Side-chain changes in a minibinder against a bacterial PDZ domain-containing protein

The target was a PDZ domain-containing protein from bacteria.

Target sequence: MAIAVDKLSAKPEFTKIVAQSNEGKSMGSVKVYVGTIPDYSYSGSGMKISGVKEGGPAEKGGLKAEDIIIKFGENEVKDIYGYMYAMSGYKPGDEVVVIVLRNNEEVPLNITLGSR

Starting binder sequence: DSFEEEYFERVFKRLLRRAREISPDLAMFFEFNFFQIAGGPSDEETRKYLREFLRYARRMLAAQ

Co-folded model of the target and the binder:
């Protein structure tokens, strides 16, 4: 089976979210907190962050402003929606490896997910 | 400070209702982003981030 990378990043994620939202139980990755602040002006691939909440899981795990999140656990992150949907598979207390682009290098970071 | 919390909640609830009328994905996007900002310690930087998010959310709704 030949699967194009583009198919993994776009349509199936929206369909999956819509199906889950019918019960309201999967809304917004209900319990998981990371404390990342998206850069809403960024239009490239991944999710660029403008900052991290002080004392939160992102800061403790080493995420920094200007990082571009490209992978969250086993899920590629192509945009803010991809980031959001990747979190829906986790629970507070889980450890996850997050890969960012920082100074044109992939940097793996170990994040312990919090509770909101 | 409690006045600002009530303001952010009131504005967010109004924007979220409009987002729900448009699509479940947009509503989920609004809830996710709002609570990632509001879920941690409340401080001046948090209020700055909430204002930025709400401004962005209004622009997304206006573009519909």
């Amino acid at each position: 089976m030949a699967i194009a990378v583009d198919k993994l990043s776009a349509k199936p994620e929206f369909t999956k979210i819509v199906a889950q939202s019918n019960e309201g139980k999967s809304m917004g990755s209900v319990k998981v907190y990371v404390g990342t602040i998206p850069d809403y002006s960024y239009s490239g691939s991944g999710m660029k962050i403008s900052g991290v909440k002080e004392g939160g899981p992102a800061e403790k795990g080493g995420l920094k402003a200007e990082d571009i999140i490209i992978k969250f656990g086993e899920n590629e992150v192509k945009d803010i929606y991809g980031y959001m949907y990747a979190m829906s598979g986790y629970k507070p207390g889980d450890e996850v490896v997050v890969i960012v682009l920082r100074n044109n290098e992939e940097v793996p970071l170990n994040i312990t997910l919090g509770s909101r | 400070d409690s006045f600002e919390e009530e303001y952010f909640e009131r504005v967010f609830k109004r924007l979220l209702r409009r987002a729900r009328e448009i699509s479940p994905d947009l509503a989920m996007f609004f809830e996710f982003n709002f609570f990632q900002i509001a879920g941690g310690p409340s401080d001046e930087e948090t209020r700055k981030y909430l204002r930025e998010f709400l401004r962005y959310a209004r622009r997304m709704l206006a573009a519909q």

All structures and outcomes described here were computed, so each judgment rests on a prediction of the interface and none on a measured affinity.

The first candidate carried M28→A in the binder's second helix, where the methionine had rested against target M27, M84 and Y85. Predicted binding was stronger than for the starting design, and this candidate became the current lead. The alanine only grazed target M27, G28 and M84, and the binder shifted, bringing its N33 against target Y40 while its D25 left target F14. Removing a long side chain may have let the helix settle more comfortably on the target.

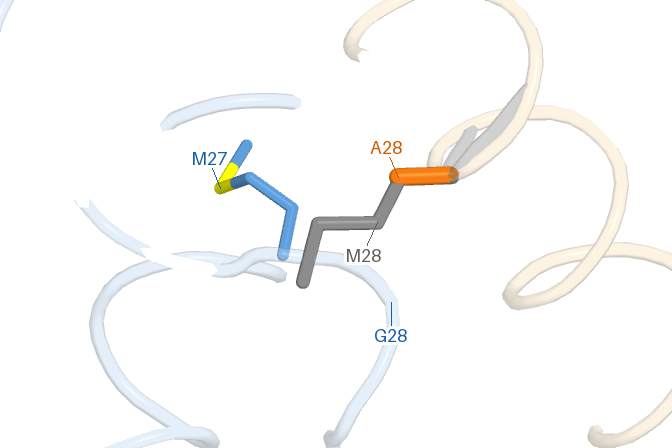
M28→A near target M27 and G28, with the old binder laid onto the new pose, the old side chain in gray, the new one in orange and target residues in blue. Only one of the repeated predictions is pictured each time, with dashes for its possible hydrogen bonds; some don't hold up in repeat predictions, and the text doesn't count them.

The next change, F32→R, replaced a binder phenylalanine that lay among target V30, Y83, M84 and M87. The modelled interaction became far weaker, and the change was dropped. No reliable binding pose emerged. A charged guanidinium group is costly to remove from water, and this largely nonpolar pocket probably offered little in return.

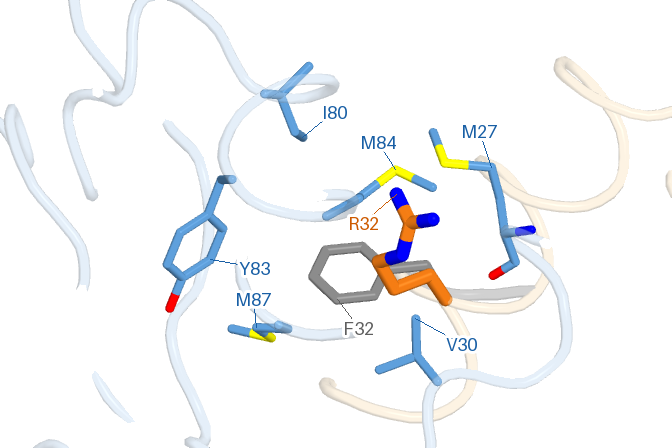
F32→R laid onto the earlier design's pose, with target M27, V30, I80, Y83, M84 and M87.

A63→W altered a residue near the end of the binder's third helix that had no consistent contact with the target. It was predicted to be harmless but brought no gain, so the current lead stood. The tryptophan lay against target K7, K11 and F14, and binder F29 reached target I17, while binder N33 lost its hydrogen bond and packing with target Y40. The gains and losses may have offset each other.

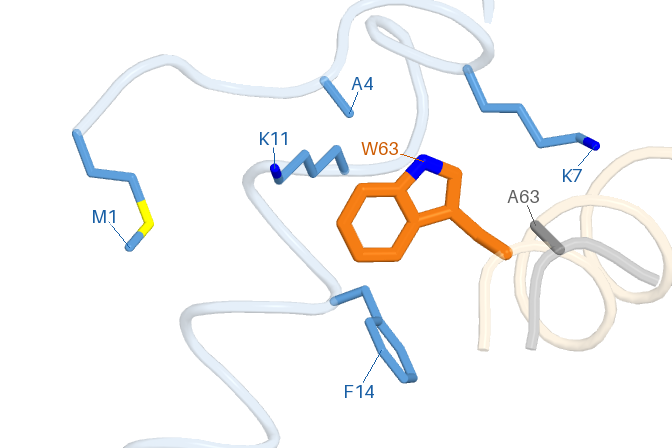
A63→W with target M1, A4, K7, K11 and F14.

In I37→Q, the binder gave up an isoleucine that touched the target's own I37, a strand residue, and whose backbone hydrogen-bonded to target K53. Predicted binding was weaker, and the isoleucine was retained. The glutamine kept the backbone bond and added a hydrogen bond to target Y40, and in the shifted pose binder D25 met target M27. The contact with target I37 disappeared, however, suggesting that nonpolar packing was worth more here than the added polar bond.

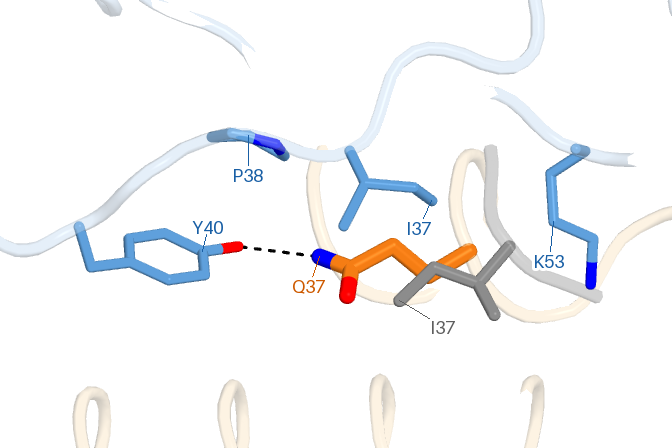
I37→Q with target I37, P38, Y40 and K53.

Another candidate, I37→W, placed tryptophan at the same binder position, beside target I37 and K53. The modelled interaction was far weaker than in the current lead, and this change was also discarded. The binder could not be placed with confidence. Together with the glutamine result, this implied that the site needed both nonpolar character and a compact shape, with too little room for an indole ring.

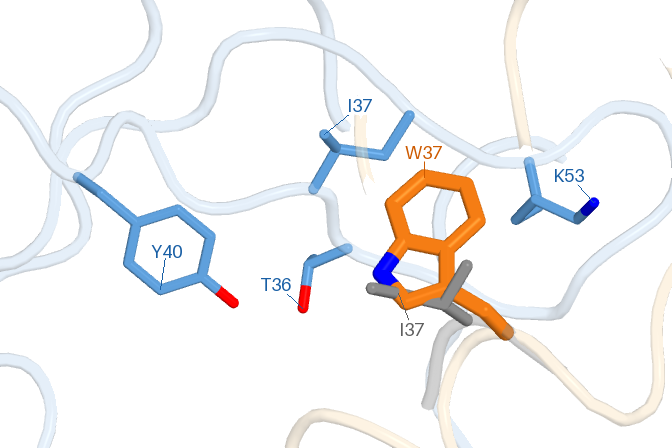
I37→W with target T36, I37, Y40 and K53.

N33→L removed a second-helix asparagine of the binder that both hydrogen-bonded to and leaned on target Y40. The change was predicted to be helpful and was carried forward. Leucine sat against target P38 instead, while binder D25 gained contact with target M27 and binder F53 lost contact with target Y40. The nonpolar proline ring was probably a good partner for leucine, which also favors helices more than asparagine does.

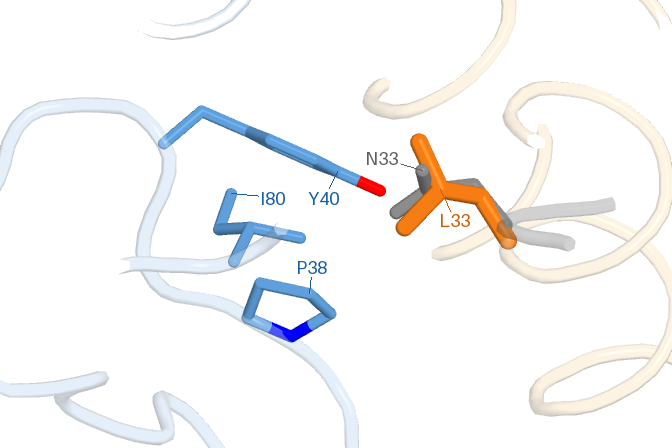
N33→L with target P38, Y40 and I80.

R59→Q removed a positive charge from the binder's third helix, at a position without a lasting target contact. Predicted binding was essentially unchanged, and the change was not adopted. The glutamine only brushed target L8. Binder D25 lost its contact with target M27 and binder G39 its backbone hydrogen bond to target K53, so these interactions apparently contributed little.

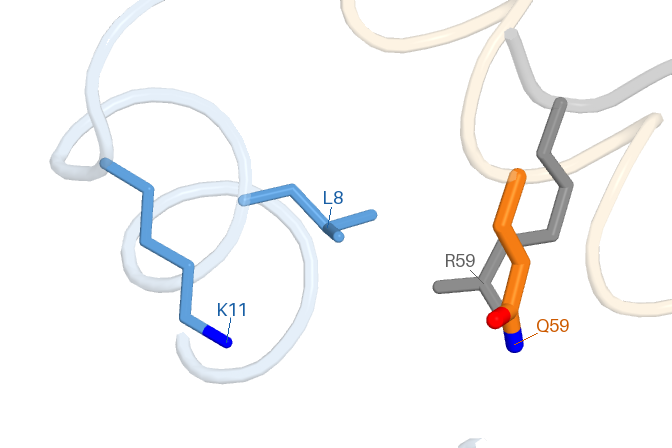
R59→Q with target L8 and K11.

Q36→E altered a binder glutamine that hydrogen-bonded to the backbone of target V32, V34 and G35 and touched target Y33. The modelled interaction got stronger, making this candidate the current lead. In a shifted pose, the glutamate hydrogen-bonded to the backbone of target V34, G35 and T36 and to the T36 side chain, packed against V34 and formed a salt bridge with target R116. Its own backbone bonded to target Y33, and the backbone of binder F32 gained a bond to R116. The target loop seemed to form a cradle for a negative charge, as the carboxylate-binding loops of PDZ domains commonly do. A carboxylate accepts hydrogen bonds at both oxygens, whereas an amide uses its nitrogen as a donor.

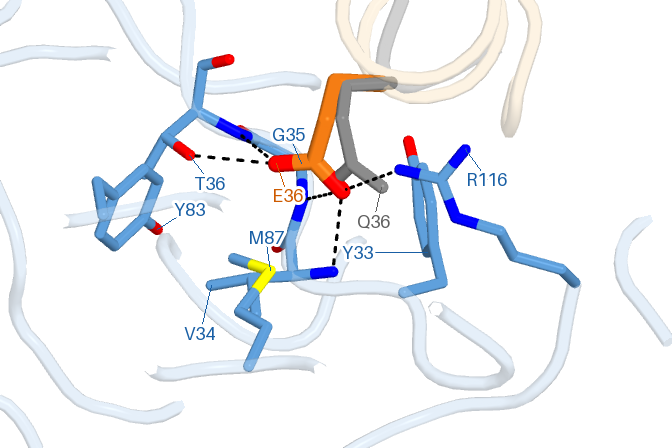
Q36→E with target Y33, V34, G35, T36 and R116, the old binder laid onto the new pose.

E45→R reversed the charge of a third-helix binder residue that had no regular partner on the target. The predicted effect was neutral, and the current lead kept its glutamate. The arginine hydrogen-bonded to the backbone of target V52, and binder D43 touched target E54 and bonded to its backbone. Such peripheral polar contacts compete with water, which could explain why they added nothing appreciable.

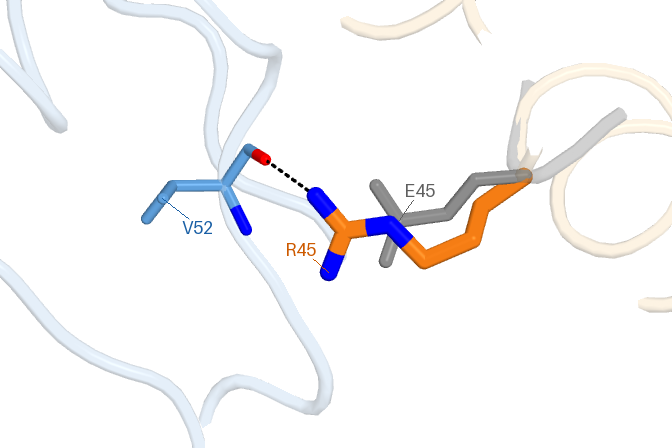
E45→R with target V52, the old binder laid onto the new pose.

F34→R replaced a phenylalanine in the binder's second helix that likewise made no sustained contact with the target. This change was predicted to be harmful and was rejected. The arginine found no steady partner either, but the pose moved: binder L33 left target P38, and binder E36 lost its backbone bond to target Y33 and its salt bridge with R116. The effect thus appeared indirect, perhaps because the phenylalanine supported the binder's own fold and helped position its neighbors.

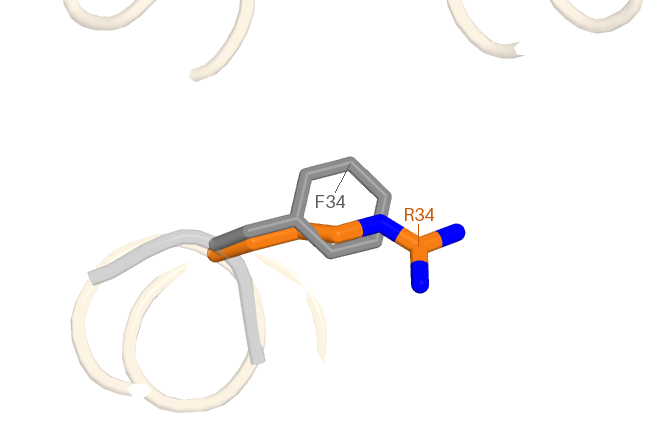
F34→R with the old binder laid onto the new pose and no target residue near enough to be drawn.

With A28→T, a somewhat larger, branched side chain replaced the binder alanine that lightly touched target M27 and M84. The modelled interaction stayed about as strong, and alanine was kept. Threonine made only glancing contact with target G28 and M84. Given the earlier methionine result, the position seemed to prefer a small residue without requiring alanine specifically.

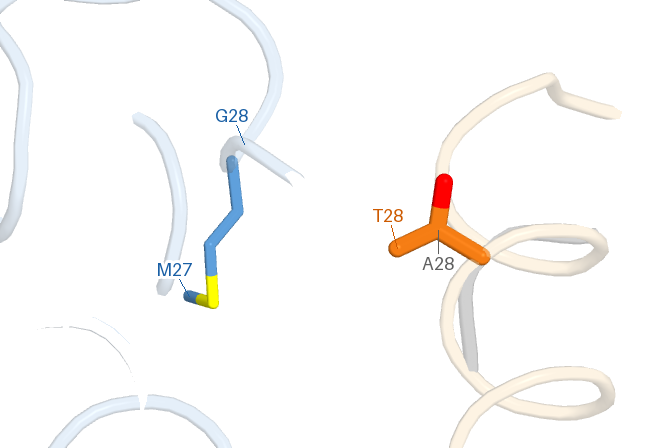
A28→T with target M27 and G28, the old binder laid onto the new pose.

F32→L exchanged the binder's aromatic ring for an aliphatic side chain. In the current lead, that phenylalanine contacted target V30, Y83, M84 and M87, and its backbone bonded to target R116. Predicted binding became weaker, so phenylalanine stayed. The binder adopted a different pose, with leucine against target M27, P38, M47, I80, Y83 and M84 and without the V30, M87 and R116 contacts. Nonpolar character alone appeared insufficient, and the larger, flat ring probably held the helix in a more favorable position.

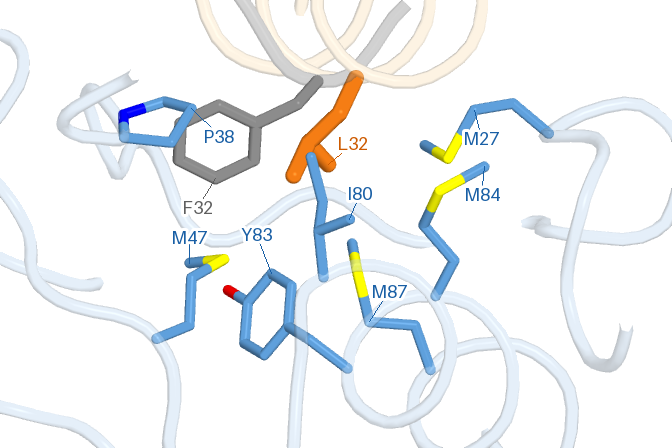
F32→L with target M27, P38, M47, I80, Y83, M84 and M87, the old binder laid onto the new pose.

E52→K reversed a charge on the binder's third helix, where the glutamate had skimmed target Y40 and S50. The change was predicted to make little difference and was not retained. The pose shifted, and lysine kept only a faint contact with target Y40. Neither charge had a close partner on the target, which may account for the indifference.

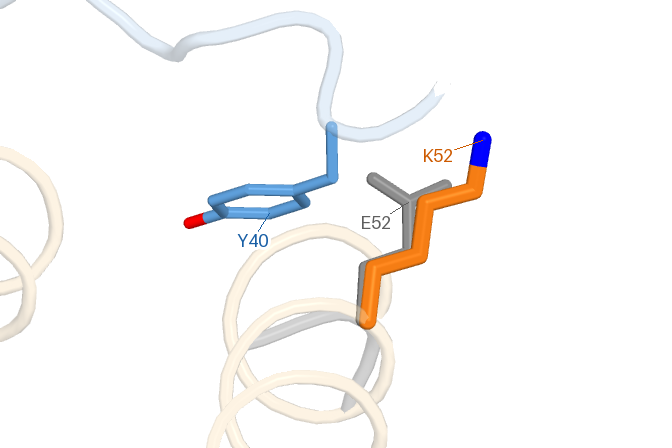
E52→K with target Y40, the old binder laid onto the new pose.

One candidate combined F29→L, F35→G and Y49→D. Binder F29 had packed against target I80, Y81 and M84, binder F35 had only grazed target Y33 and R116, and binder Y49 had rested on target I37 and K53. The modelled interaction grew stronger, and all three changes entered the current lead. L29 and G35 kept the partners of the residues they replaced, while D49 still touched target I37 and now formed a salt bridge with target K53. As the pose shifted, binder A28 closed onto target M84 and binder L33 reached target I80, although binder I37 and P41 lost their backbone bonds to K53. The new charge pair and the closer packing were both plausible contributors, but no change was tested alone, so none could be credited individually.

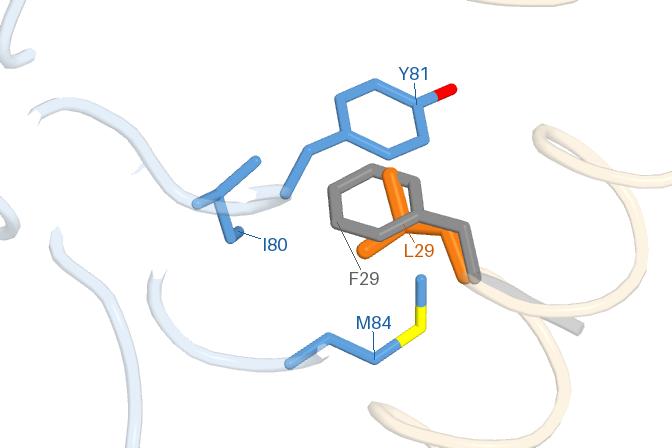
F29→L with target I80, Y81 and M84.

E9→D shortened an acidic side chain in the binder's first helix, which had no persistent target contact at that position. Predicted binding remained about the same, and the current lead was unchanged. The aspartate also stayed free of steady contacts, consistent with a conservative change outside the interface.

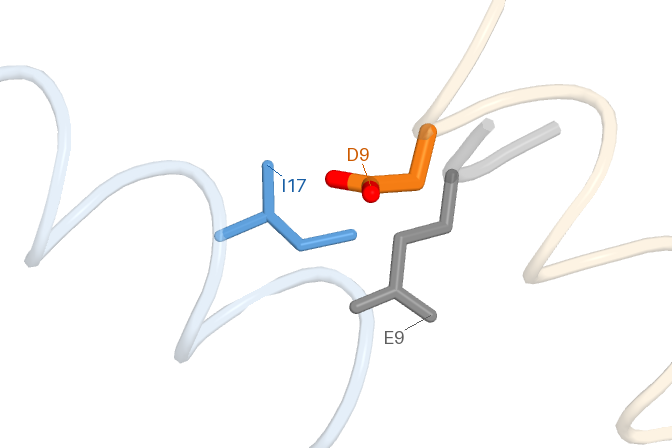
E9→D with target I17.

F32→E put an acidic residue in place of the binder phenylalanine that packed against target V30, Y83, M84, M87 and R116 and bonded to R116 through its backbone. The change was predicted to be very harmful and was discarded. No dependable pose was found. Despite the nearby arginine, the pocket appeared to tolerate a negative charge no better than a positive one, probably because either sacrificed the nonpolar packing of the ring.

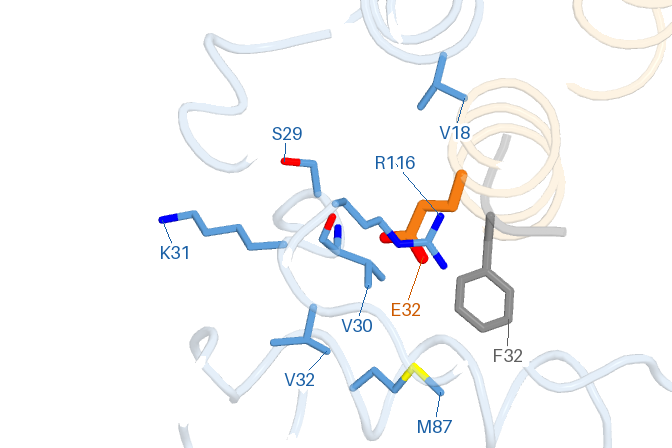
F32→E laid onto the earlier design's pose, with target V18, S29, V30, K31, V32, M87 and R116.

The best design overall was the candidate that introduced F29→L, F35→G and Y49→D on top of M28→A, N33→L and Q36→E. Its interface was modelled with confidence, and its predicted binding was far stronger than that of the starting design.

Final binder sequence: DSFEEEYFERVFKRLLRRAREISPDLAALFEFLFGEIAGGPSDEETRKDLREFLRYARRMLAAQ

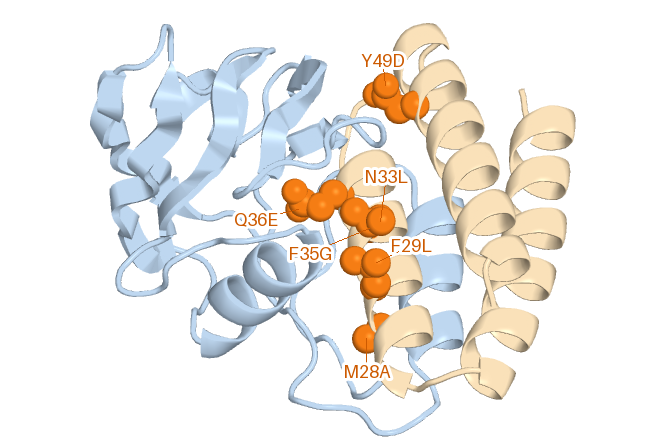
The whole final complex, with the target in pale blue, the binder in pale orange and the side chains that differ from the start as orange spheres.

For this target, the predictions favored an interface carried mainly by the binder's second helix, with phenylalanine at position 32 in the pocket of target V30, Y83, M84 and M87, and glutamate at 36 engaging the target's V34 to T36 backbone and R116. Around these, they favored a small residue at binder position 28, leucine at 33 against target P38 and I80, and a compact nonpolar side chain at 37 against target I37. Leucine at 29 against target I80, Y81 and M84, glycine at 35 and aspartate at 49 paired with target K53 were supported only as a group. The predictions disfavored either charge or the smaller leucine at binder position 32, a polar or bulky residue at 37, and arginine in place of the phenylalanine at 34, while the changes tried at peripheral positions 9, 45, 52, 59 and 63 brought no expected gain.